Client: The target is a bacterial PIN domain-containing protein: MKKPVALPDTNYILRYLLQDNESQFAETSAYFELVRSGKASALLLEAVVVECLYVLTKHYHVPRSEAAASISGILLYKGITNLDRDALVQALSLFGEGTLDAVDCVLAAKSAADGLTLLTFDKALARCSSKAKEKP

The starting design is an 88-residue minibinder: SEIEKEFLKEGKKVLKERFKKIGISDEEIEKEWDKVVKSHEKLIKAILVEEKAKDLKEVEPEVRHILAKLGIELLRRIEKRREREKKQ

Here is the predicted structure of the unmutated complex.
Amino acid sequence: MKKPVALPDTNYILRYLLQDNESQFAETSAYFELVRSGKASALLLEAVVVECLYVLTKHYHVPRSEAAASISGILLYKGITNLDRDALVQALSLFGEGTLDAVDCVLAAKSAADGLTLLTFDKALARCSSKAKEKP
Amino acid sequence: SEIEKEFLKEGKKVLKERFKKIGISDEEIEKEWDKVVKSHEKLIKAILVEEKAKDLKEVEPEVRHILAKLGIELLRRIEKRREREKKQ
Repeated sequence: MKKPVALPDTNYILRYLLQDNESQFAETSAYFELVRSGKASALLLEAVVVECLYVLTKHYHVPRSEAAASISGILLYKGITNLDRDALVQALSLFGEGTLDAVDCVLAAKSAADGLTLLTFDKALARCSSKAKEKP
Repeated sequence: SEIEKEFLKEGKKVLKERFKKIGISDEEIEKEWDKVVKSHEKLIKAILVEEKAKDLKEVEPEVRHILAKLGIELLRRIEKRREREKKQ
């Protein structure tokens, strides 16, 4: 295989976004430039995306819109191989524009994208899912 | 280039407005801004200049992405400066 798919973990992505370690930022920045231009391939696992959002917003107090936009932009890099890219980008849009937690945003986005039944007791999540399905 | 200058001018303004809501002063942003811009210099050029953007609206998702990255580093640097100054 000429371009194996890599799996950046949460801390690898966070070094790229926070730049709190100079040498690790230089490494991650160089790597993600290869992904952005399509010269390297990466898969951003859903669990890693959710963890990044939690760490950025709860620990580092990054506003939701900035946390969502920073990760959403990485998902749009040419070398990203995610089959669930569009669903994750939609989940990030919901997260950045609303008040639902990250997992609920993923549930709403996947329910809408795949026409899946969402089983929840959470009225806010049920309302969000219904709105997503009404907007074709 | 002119699109880079426009992005940085408007981006700083947007971040100042948004960060005021979370208790960050314009002065704190000014102290860190040049360093944050320098660390993103290659990415800004790659997206705004090398992609041949003529208007920031043509590359709005990319602009939001870069601005978010600038904001995150800015917050980190401001927090680190506050910790140093608290020790003094």

Where do they meet?

Consultant: The binder's third helix lies across target residues Tyr16 to Asp20, Val62 and Glu66 to Tyr77. Its first helix reaches target Glu66, and its second reaches target Gln19 and Arg36. All structures and outcomes here are computed predictions, untested by experiment. Each round edits the best design so far, the parent sequence.

Client: The first round puts threonine in place of Phe19, arginine in place of Ala68, phenylalanine in place of Lys69 and alanine in place of Ile72. Phe19 grazes target Glu66, Ala68 rests on target Glu66, Ala69 and Ser70, Lys69 hydrogen-bonds to target Tyr16's backbone, and Ile72 contacts target Leu17, Leu18 and Val62. Is less affinity predicted?

Consultant: Yes, far less, with no reliable pose. Crowding at 68 or lost packing at 72 could contribute, but the edits are inseparable.

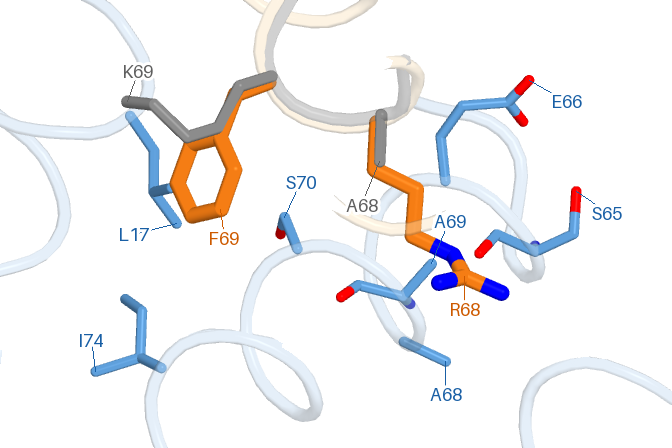
Phenylalanine in place of Lys69 and arginine in place of Ala68, overlaid on the parent pose near target Leu17, Glu66 and Ser70, with old side chains gray, new ones orange and target residues blue. Throughout, dashed lines are the polar contacts of just the one model drawn; the text follows the consensus of the predictions, so the two can differ.

Client: Next is phenylalanine in place of His65, which sits on target Gly73 and hydrogen-bonds to target Tyr77 and Ser70's backbone. Gain, loss or wash?

Consultant: A predicted loss. Phenylalanine keeps the packing and adds target Ile74, but cannot make those hydrogen bonds, which probably explains it.

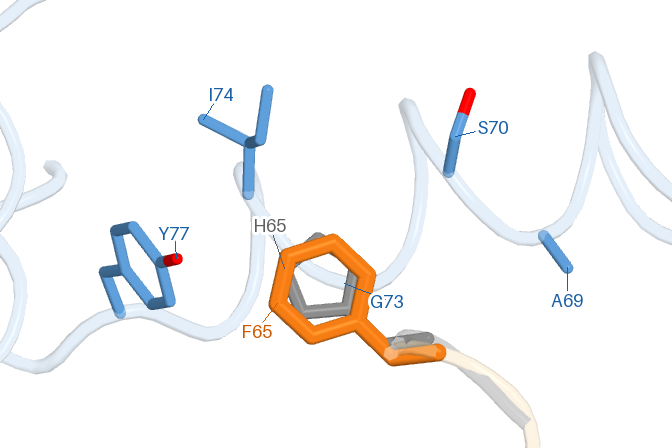
Phenylalanine in place of His65, beside target Ser70, Gly73, Ile74 and Tyr77.

Client: Does serine in place of Ala68, against target Glu66, Ala69 and Ser70, favour binding?

Consultant: It is predicted to disfavour it, despite keeping those contacts and hydrogen-bonding to target Ser70's backbone. Perhaps the bond cannot repay stripping water from a hydroxyl in this snug spot.

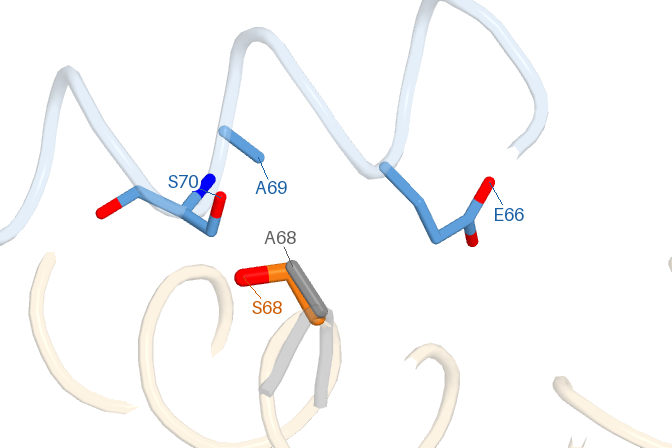
Serine in place of Ala68, beside target Glu66, Ala69 and Ser70.

Client: Take leucine in place of Arg18, valine in place of His65, leucine in place of Lys69 and threonine in place of Ile72. Arg18 salt-bridges target Glu66, and the others line the third helix's contact face. Is this a weaker binder?

Consultant: Far weaker, by prediction, with no dependable placement. Removing several polar bonds together may be responsible.

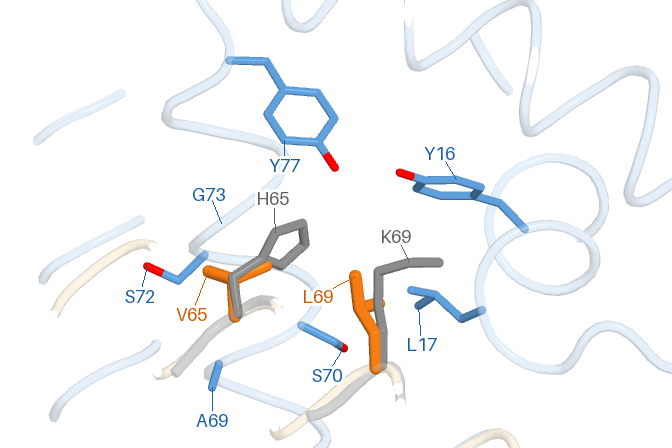
Valine in place of His65 and leucine in place of Lys69, overlaid on the parent pose near target Tyr16, Ser70 and Tyr77.

Client: How does phenylalanine in place of Ile72, among target Leu17, Leu18 and Val62, affect the bound state?

Consultant: The modelled state is greatly destabilised, leaving no trustworthy pose. Both residues are hydrophobic, so shape probably matters: the rigid ring may not fit.

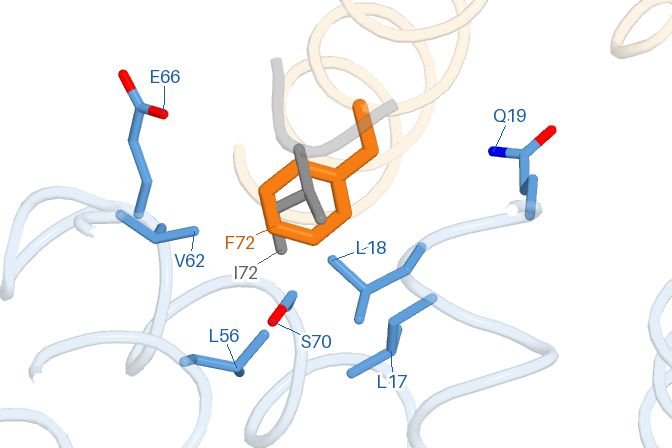
Phenylalanine in place of Ile72, beside target Leu17, Leu18 and Val62.

Client: Now alanine in place of Arg18, methionine in place of Leu43, and glutamate in place of both Arg64 and His65. Arg18 and His65 make the bonds described, Leu43 brushes target Tyr16, Arg36 and Tyr77, and Arg64 brushes target Ala69. Is less affinity retained?

Consultant: Much less is expected, and the pose is uncertain. Added negative charge near target Glu66 may compound the removed bonds.

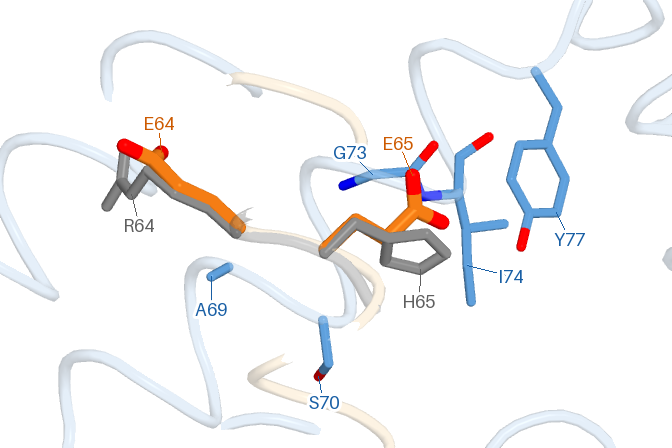
Glutamate in place of His65 and Arg64, overlaid on the parent pose near target Ala69, Ser70 and Tyr77.

Client: Quick check on asparagine in place of Glu73, which hydrogen-bonds to target Gln19: gain, loss or wash?

Consultant: A predicted gain, making this the parent sequence. Asn73 bonds to target Leu17's backbone, and binder Arg76 and Lys80 form salt bridges with target Asp20, although binder His40 loses its bond to target Gln19. Removing a negative charge plausibly suits this acidic loop.

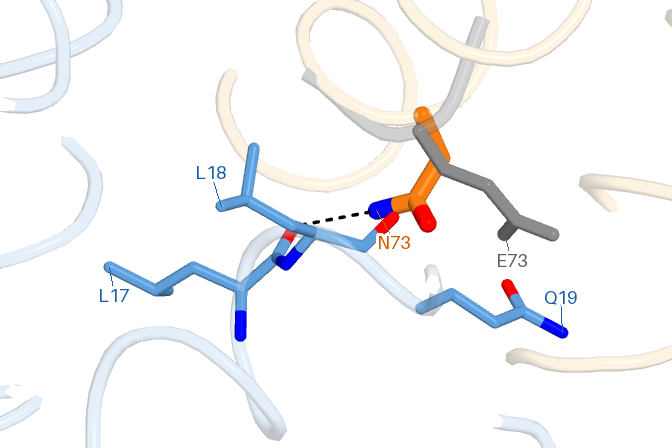
Asparagine in place of Glu73, beside target Leu17, Leu18 and Gln19.

Client: Consider methionine in place of both Arg18 and Arg76, glycine in place of Phe19 and phenylalanine in place of Ile72. The arginines pair with target Glu66 and Asp20, Phe19 skims target Glu66, and Ile72 meets target Leu18, Val62 and Glu66. Is binding favoured?

Consultant: Strongly disfavoured in the prediction, with no settled pose. Phe72 alone did that earlier, so the other edits cannot be judged.

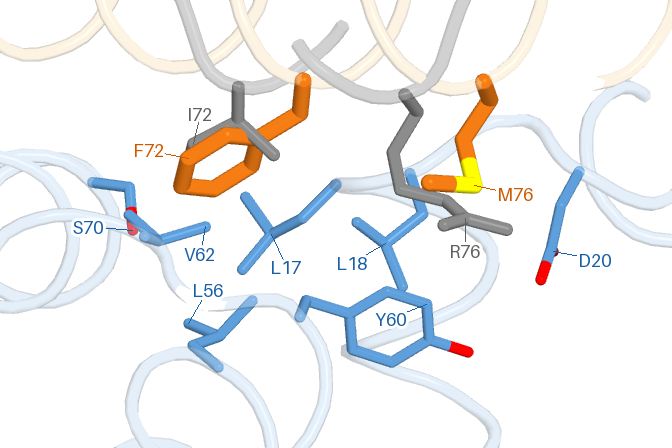
Phenylalanine in place of Ile72 and methionine in place of Arg76, near target Leu18, Asp20 and Val62.

Client: Would isoleucine in place of Lys69, which lies on target Tyr16 and Leu17 and bonds to the former's backbone, weaken binding?

Consultant: Predicted binding is about equivalent, so the parent sequence stays. Ile69 contacts only target Leu17, while binder His40 and Asn73 pick up contacts with target Gln19. The lysine's bond seems dispensable.

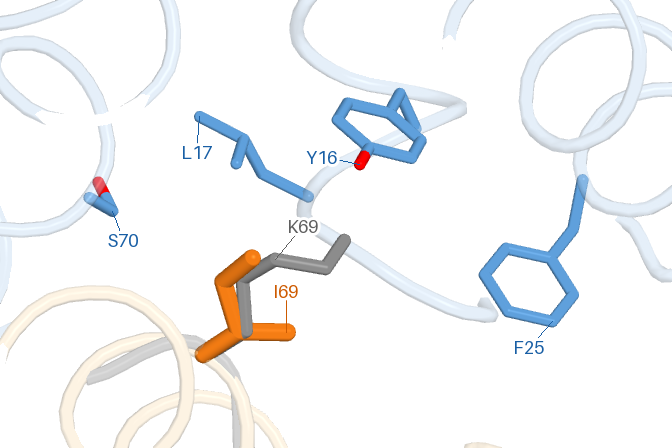
Isoleucine in place of Lys69, beside target Tyr16 and Leu17.

Client: What about tryptophan in place of both Arg64 and Ile72, valine in place of His65 and serine in place of Lys69? These span the contact face from target Tyr77 to Leu18, with Arg64 at its margin. How does the bound state respond?

Consultant: It is predicted to be severely destabilised, with no credible pose. Tryptophan may crowd position 72, and valine cannot supply His65's bonds.

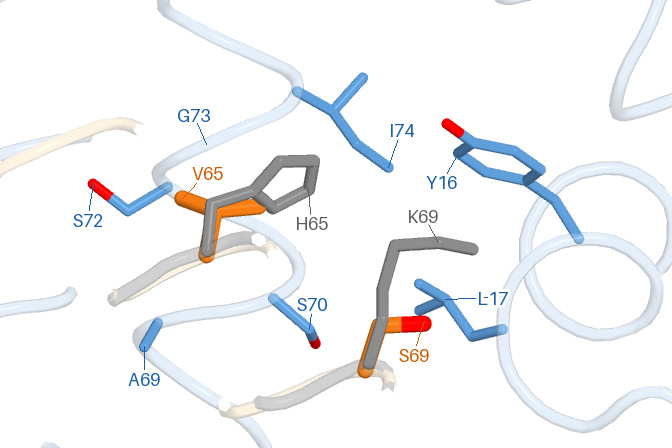
Valine in place of His65 and serine in place of Lys69, overlaid on the parent pose near target Tyr16, Leu17 and Ser70.

Client: Then phenylalanine in place of Ile22, arginine in place of Leu43, glutamine in place of His65 and isoleucine in place of Arg76. Ile22 grazes target Pro63, Leu43 grazes target Arg36, His65 bonds to target Ser70 and Tyr77, and Arg76 pairs with target Asp20. Does affinity fall?

Consultant: Predicted affinity falls sharply, and no pose is convincing. Isoleucine cannot form the salt bridge, and Arg43 might repel target Arg36.

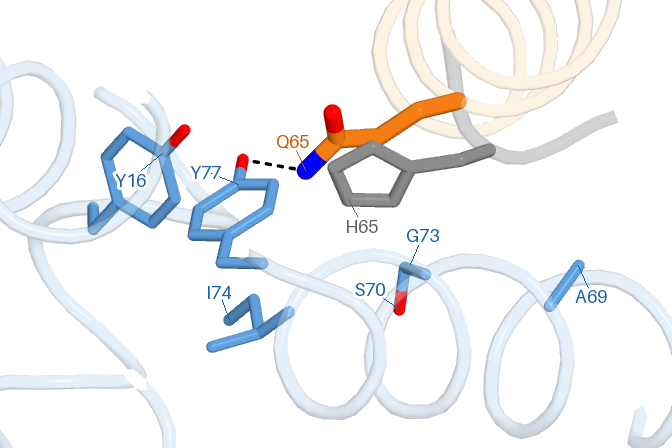
Glutamine in place of His65, near target Ser70, Gly73 and Tyr77.

Client: Next come glutamate in place of Val14, tyrosine in place of Phe19, proline in place of Ala53 and lysine in place of Arg64. Phe19 and Arg64 skim target Glu66 and Ala69 respectively; the others lack steady contacts. Gain, loss or wash?

Consultant: A computed gain, and all are carried forward. Tyr19 packs against target Glu66 and hydrogen-bonds to it, while binder Asn73 gains contact with target Leu18. A hydroxyl suits that carboxylate, though its contribution is not isolated.

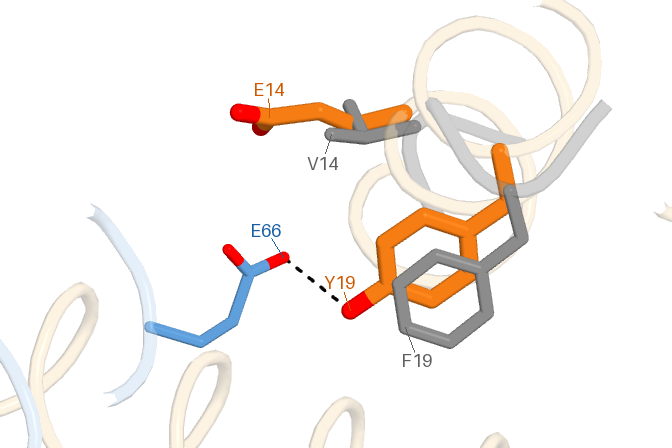
Tyrosine in place of Phe19 and glutamate in place of Val14, shown with target Glu66.

Client: Does glutamine in place of Glu79, which has no steady target contact, favour binding or disfavour it?

Consultant: Neither, the prediction suggests, so Glu79 stays. Glutamine only brushes target Tyr60, probably too peripheral to matter.

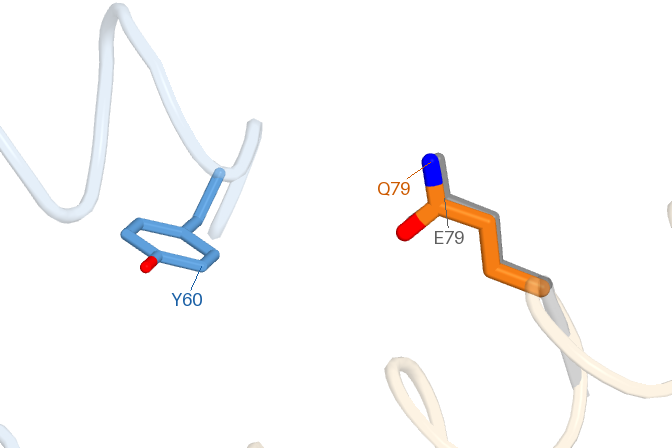
Glutamine in place of Glu79, beside target Tyr60.

Client: Take threonine in place of His40, tryptophan in place of Glu51, asparagine in place of His65 and phenylalanine in place of Glu79. His40 touches target Phe25, Glu51 salt-bridges target Arg36, His65 bonds to target Ser70 and Tyr77, and Glu79 is free. Is this weaker?

Consultant: Yes, predicted to be far weaker, without a reliable pose. The salt bridge is impossible, and asparagine may not reproduce histidine's geometry.

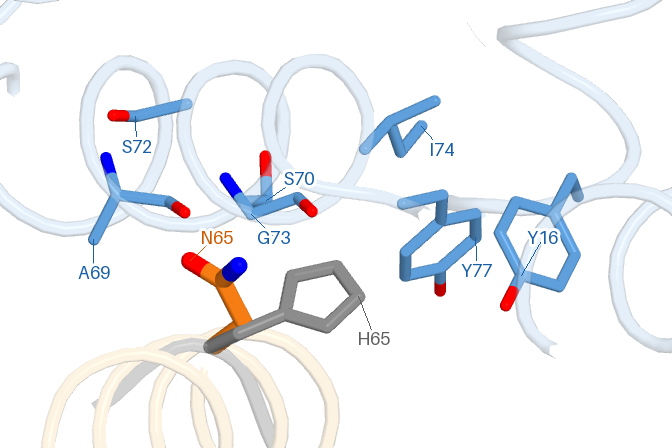
Asparagine in place of His65, overlaid on the parent pose near target Ser70, Gly73 and Tyr77.

Client: Now lysine in place of Glu17, asparagine in place of His40, proline in place of Lys42 and isoleucine in place of Lys69. His40 touches target Phe25, Lys69 touches target Tyr16 and Leu17, and the others lack steady contacts. What happens to the bound state?

Consultant: It is predicted to be stabilised, giving a new parent sequence. Asn40 hydrogen-bonds to target Gln19, and Ile69 rests on target Leu17. Binder Asn73 switches its bond to target Leu18's backbone, and binder Lys80 loses its salt bridge. Ile69 alone was neutral, so Asn40 is a plausible but unproven contributor.

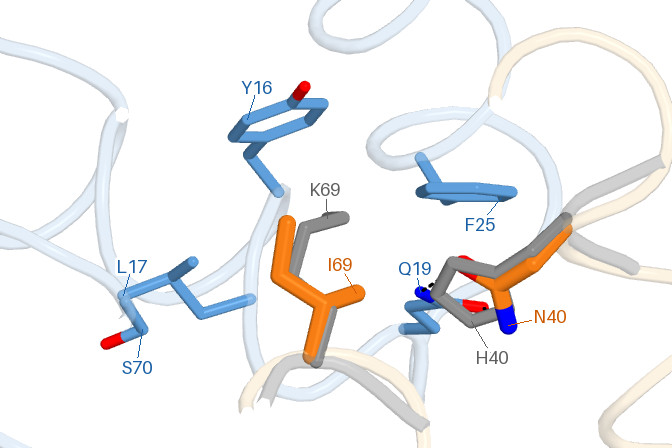
Isoleucine in place of Lys69 and asparagine in place of His40, near target Leu17, Gln19 and Phe25.

Client: Consider alanine in place of Leu43, tyrosine in place of Ala68, and leucine in place of both Ile72 and Asn73. Leu43 is marginal, Ala68 abuts target Ser70, and Ile72 and Asn73 engage target Leu18. Is less affinity retained?

Consultant: Far less is predicted, with no clear pose. Tyrosine may be too bulky, and leucine cannot make Asn73's hydrogen bond.

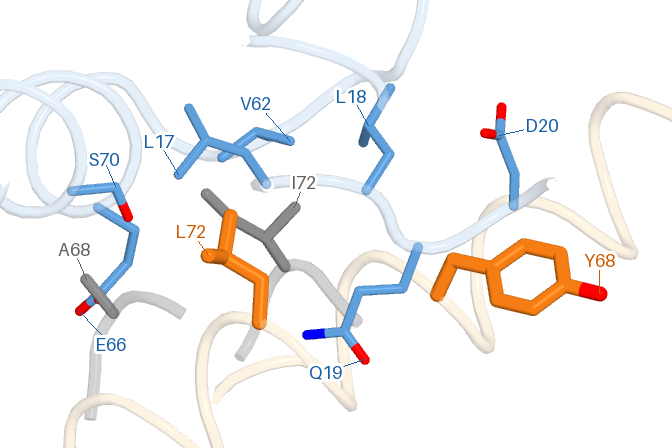
Leucine in place of Ile72 and tyrosine in place of Ala68, near target Leu18, Val62 and Ser70.

Client: Then isoleucine in place of both Val36 and Lys54, valine in place of Ala68 and arginine in place of Asn73. The first pair lack steady contacts, Ala68 meets target Glu66 to Ser70, and Asn73 meets target Leu18 and Gln19. Gain, loss or wash?

Consultant: A predicted loss. Arg73 bonds to the backbone of target Tyr16 and Leu17, but Val68 and binder Tyr19 lose target Glu66, and binder His65 loses its bond to target Ser70. Larger side chains may be shifting the helix.

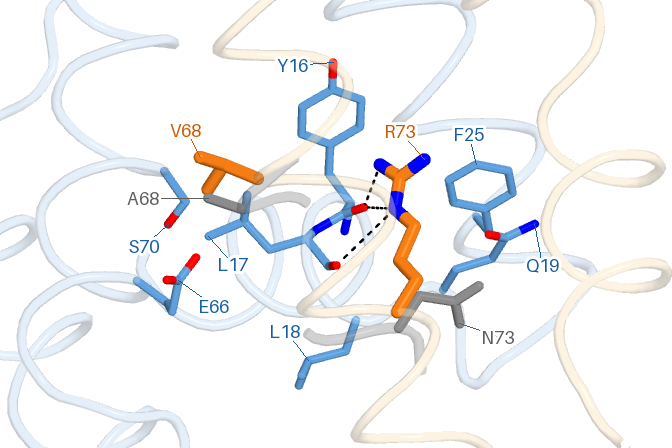
Arginine in place of Asn73 and valine in place of Ala68, near target Tyr16, Leu17 and Ser70.

Client: Take lysine in place of Arg18, threonine in place of His65, phenylalanine in place of Ile69 and tyrosine in place of Leu75. The old residues contact target Glu66, Ser70 to Tyr77, Leu17 and Pro63 respectively. Is binding favoured?

Consultant: It is predicted to be strongly disfavoured. Lys18 keeps the salt bridge, Phe69 adds target Tyr16 and Ser70, and Tyr75 bonds to target His61's backbone. However, Thr65 touches only target Gly73, and binder Asn73 loses its backbone bond. The missing hydrogen bonds may outweigh the new contacts.

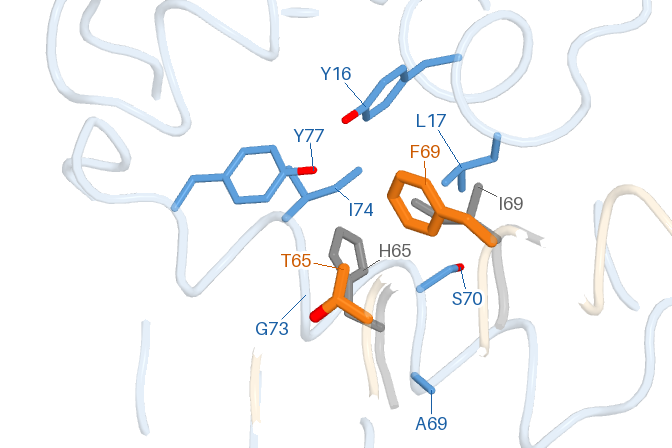
Phenylalanine in place of Ile69 and threonine in place of His65, near target Tyr16, Leu17, Gly73 and Tyr77.

Client: Which design is best overall?

Consultant: The parent sequence from round fifteen, predicted to bind far better than the start, with a confidently modelled interface: SEIEKEFLKEGKKELKKRYKKIGISDEEIEKEWDKVVKSNEPLIKAILVEEKPKDLKEVEPEVKHILAILGINLLRRIEKRREREKKQ

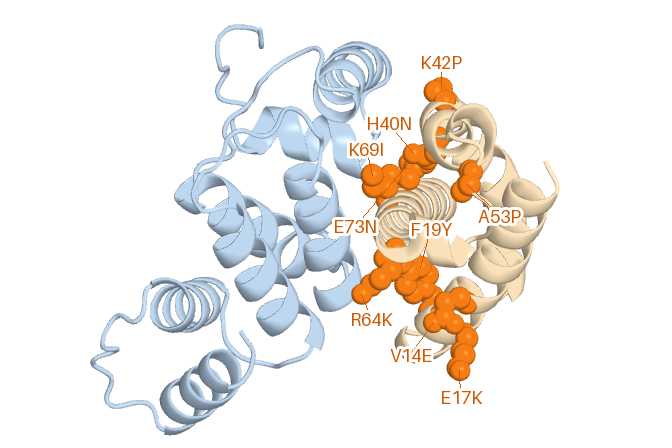
The final complex, with the target pale blue, the binder pale orange and side chains differing from the start as orange spheres.

Client: What does this target want from a binder?

Consultant: The predictions favour a closely fitted third helix: histidine at 65 bonding to target Ser70 and Tyr77, small alanine at 68, and isoleucine at 72 against target Leu17, Leu18 and Val62. Position 69 accepts lysine or isoleucine, and neutral asparagine beats glutamate at 73.

Around that core, the best model has Arg18 and Tyr19 engaging target Glu66, Ser39 and Asn40 bonding to target Gln19, and Arg76 pairing with target Asp20, though none is isolated by a single edit. The predictions argue against replacing His65, enlarging Ala68 or putting an aromatic ring at 72, even where the replacement offers extra contacts.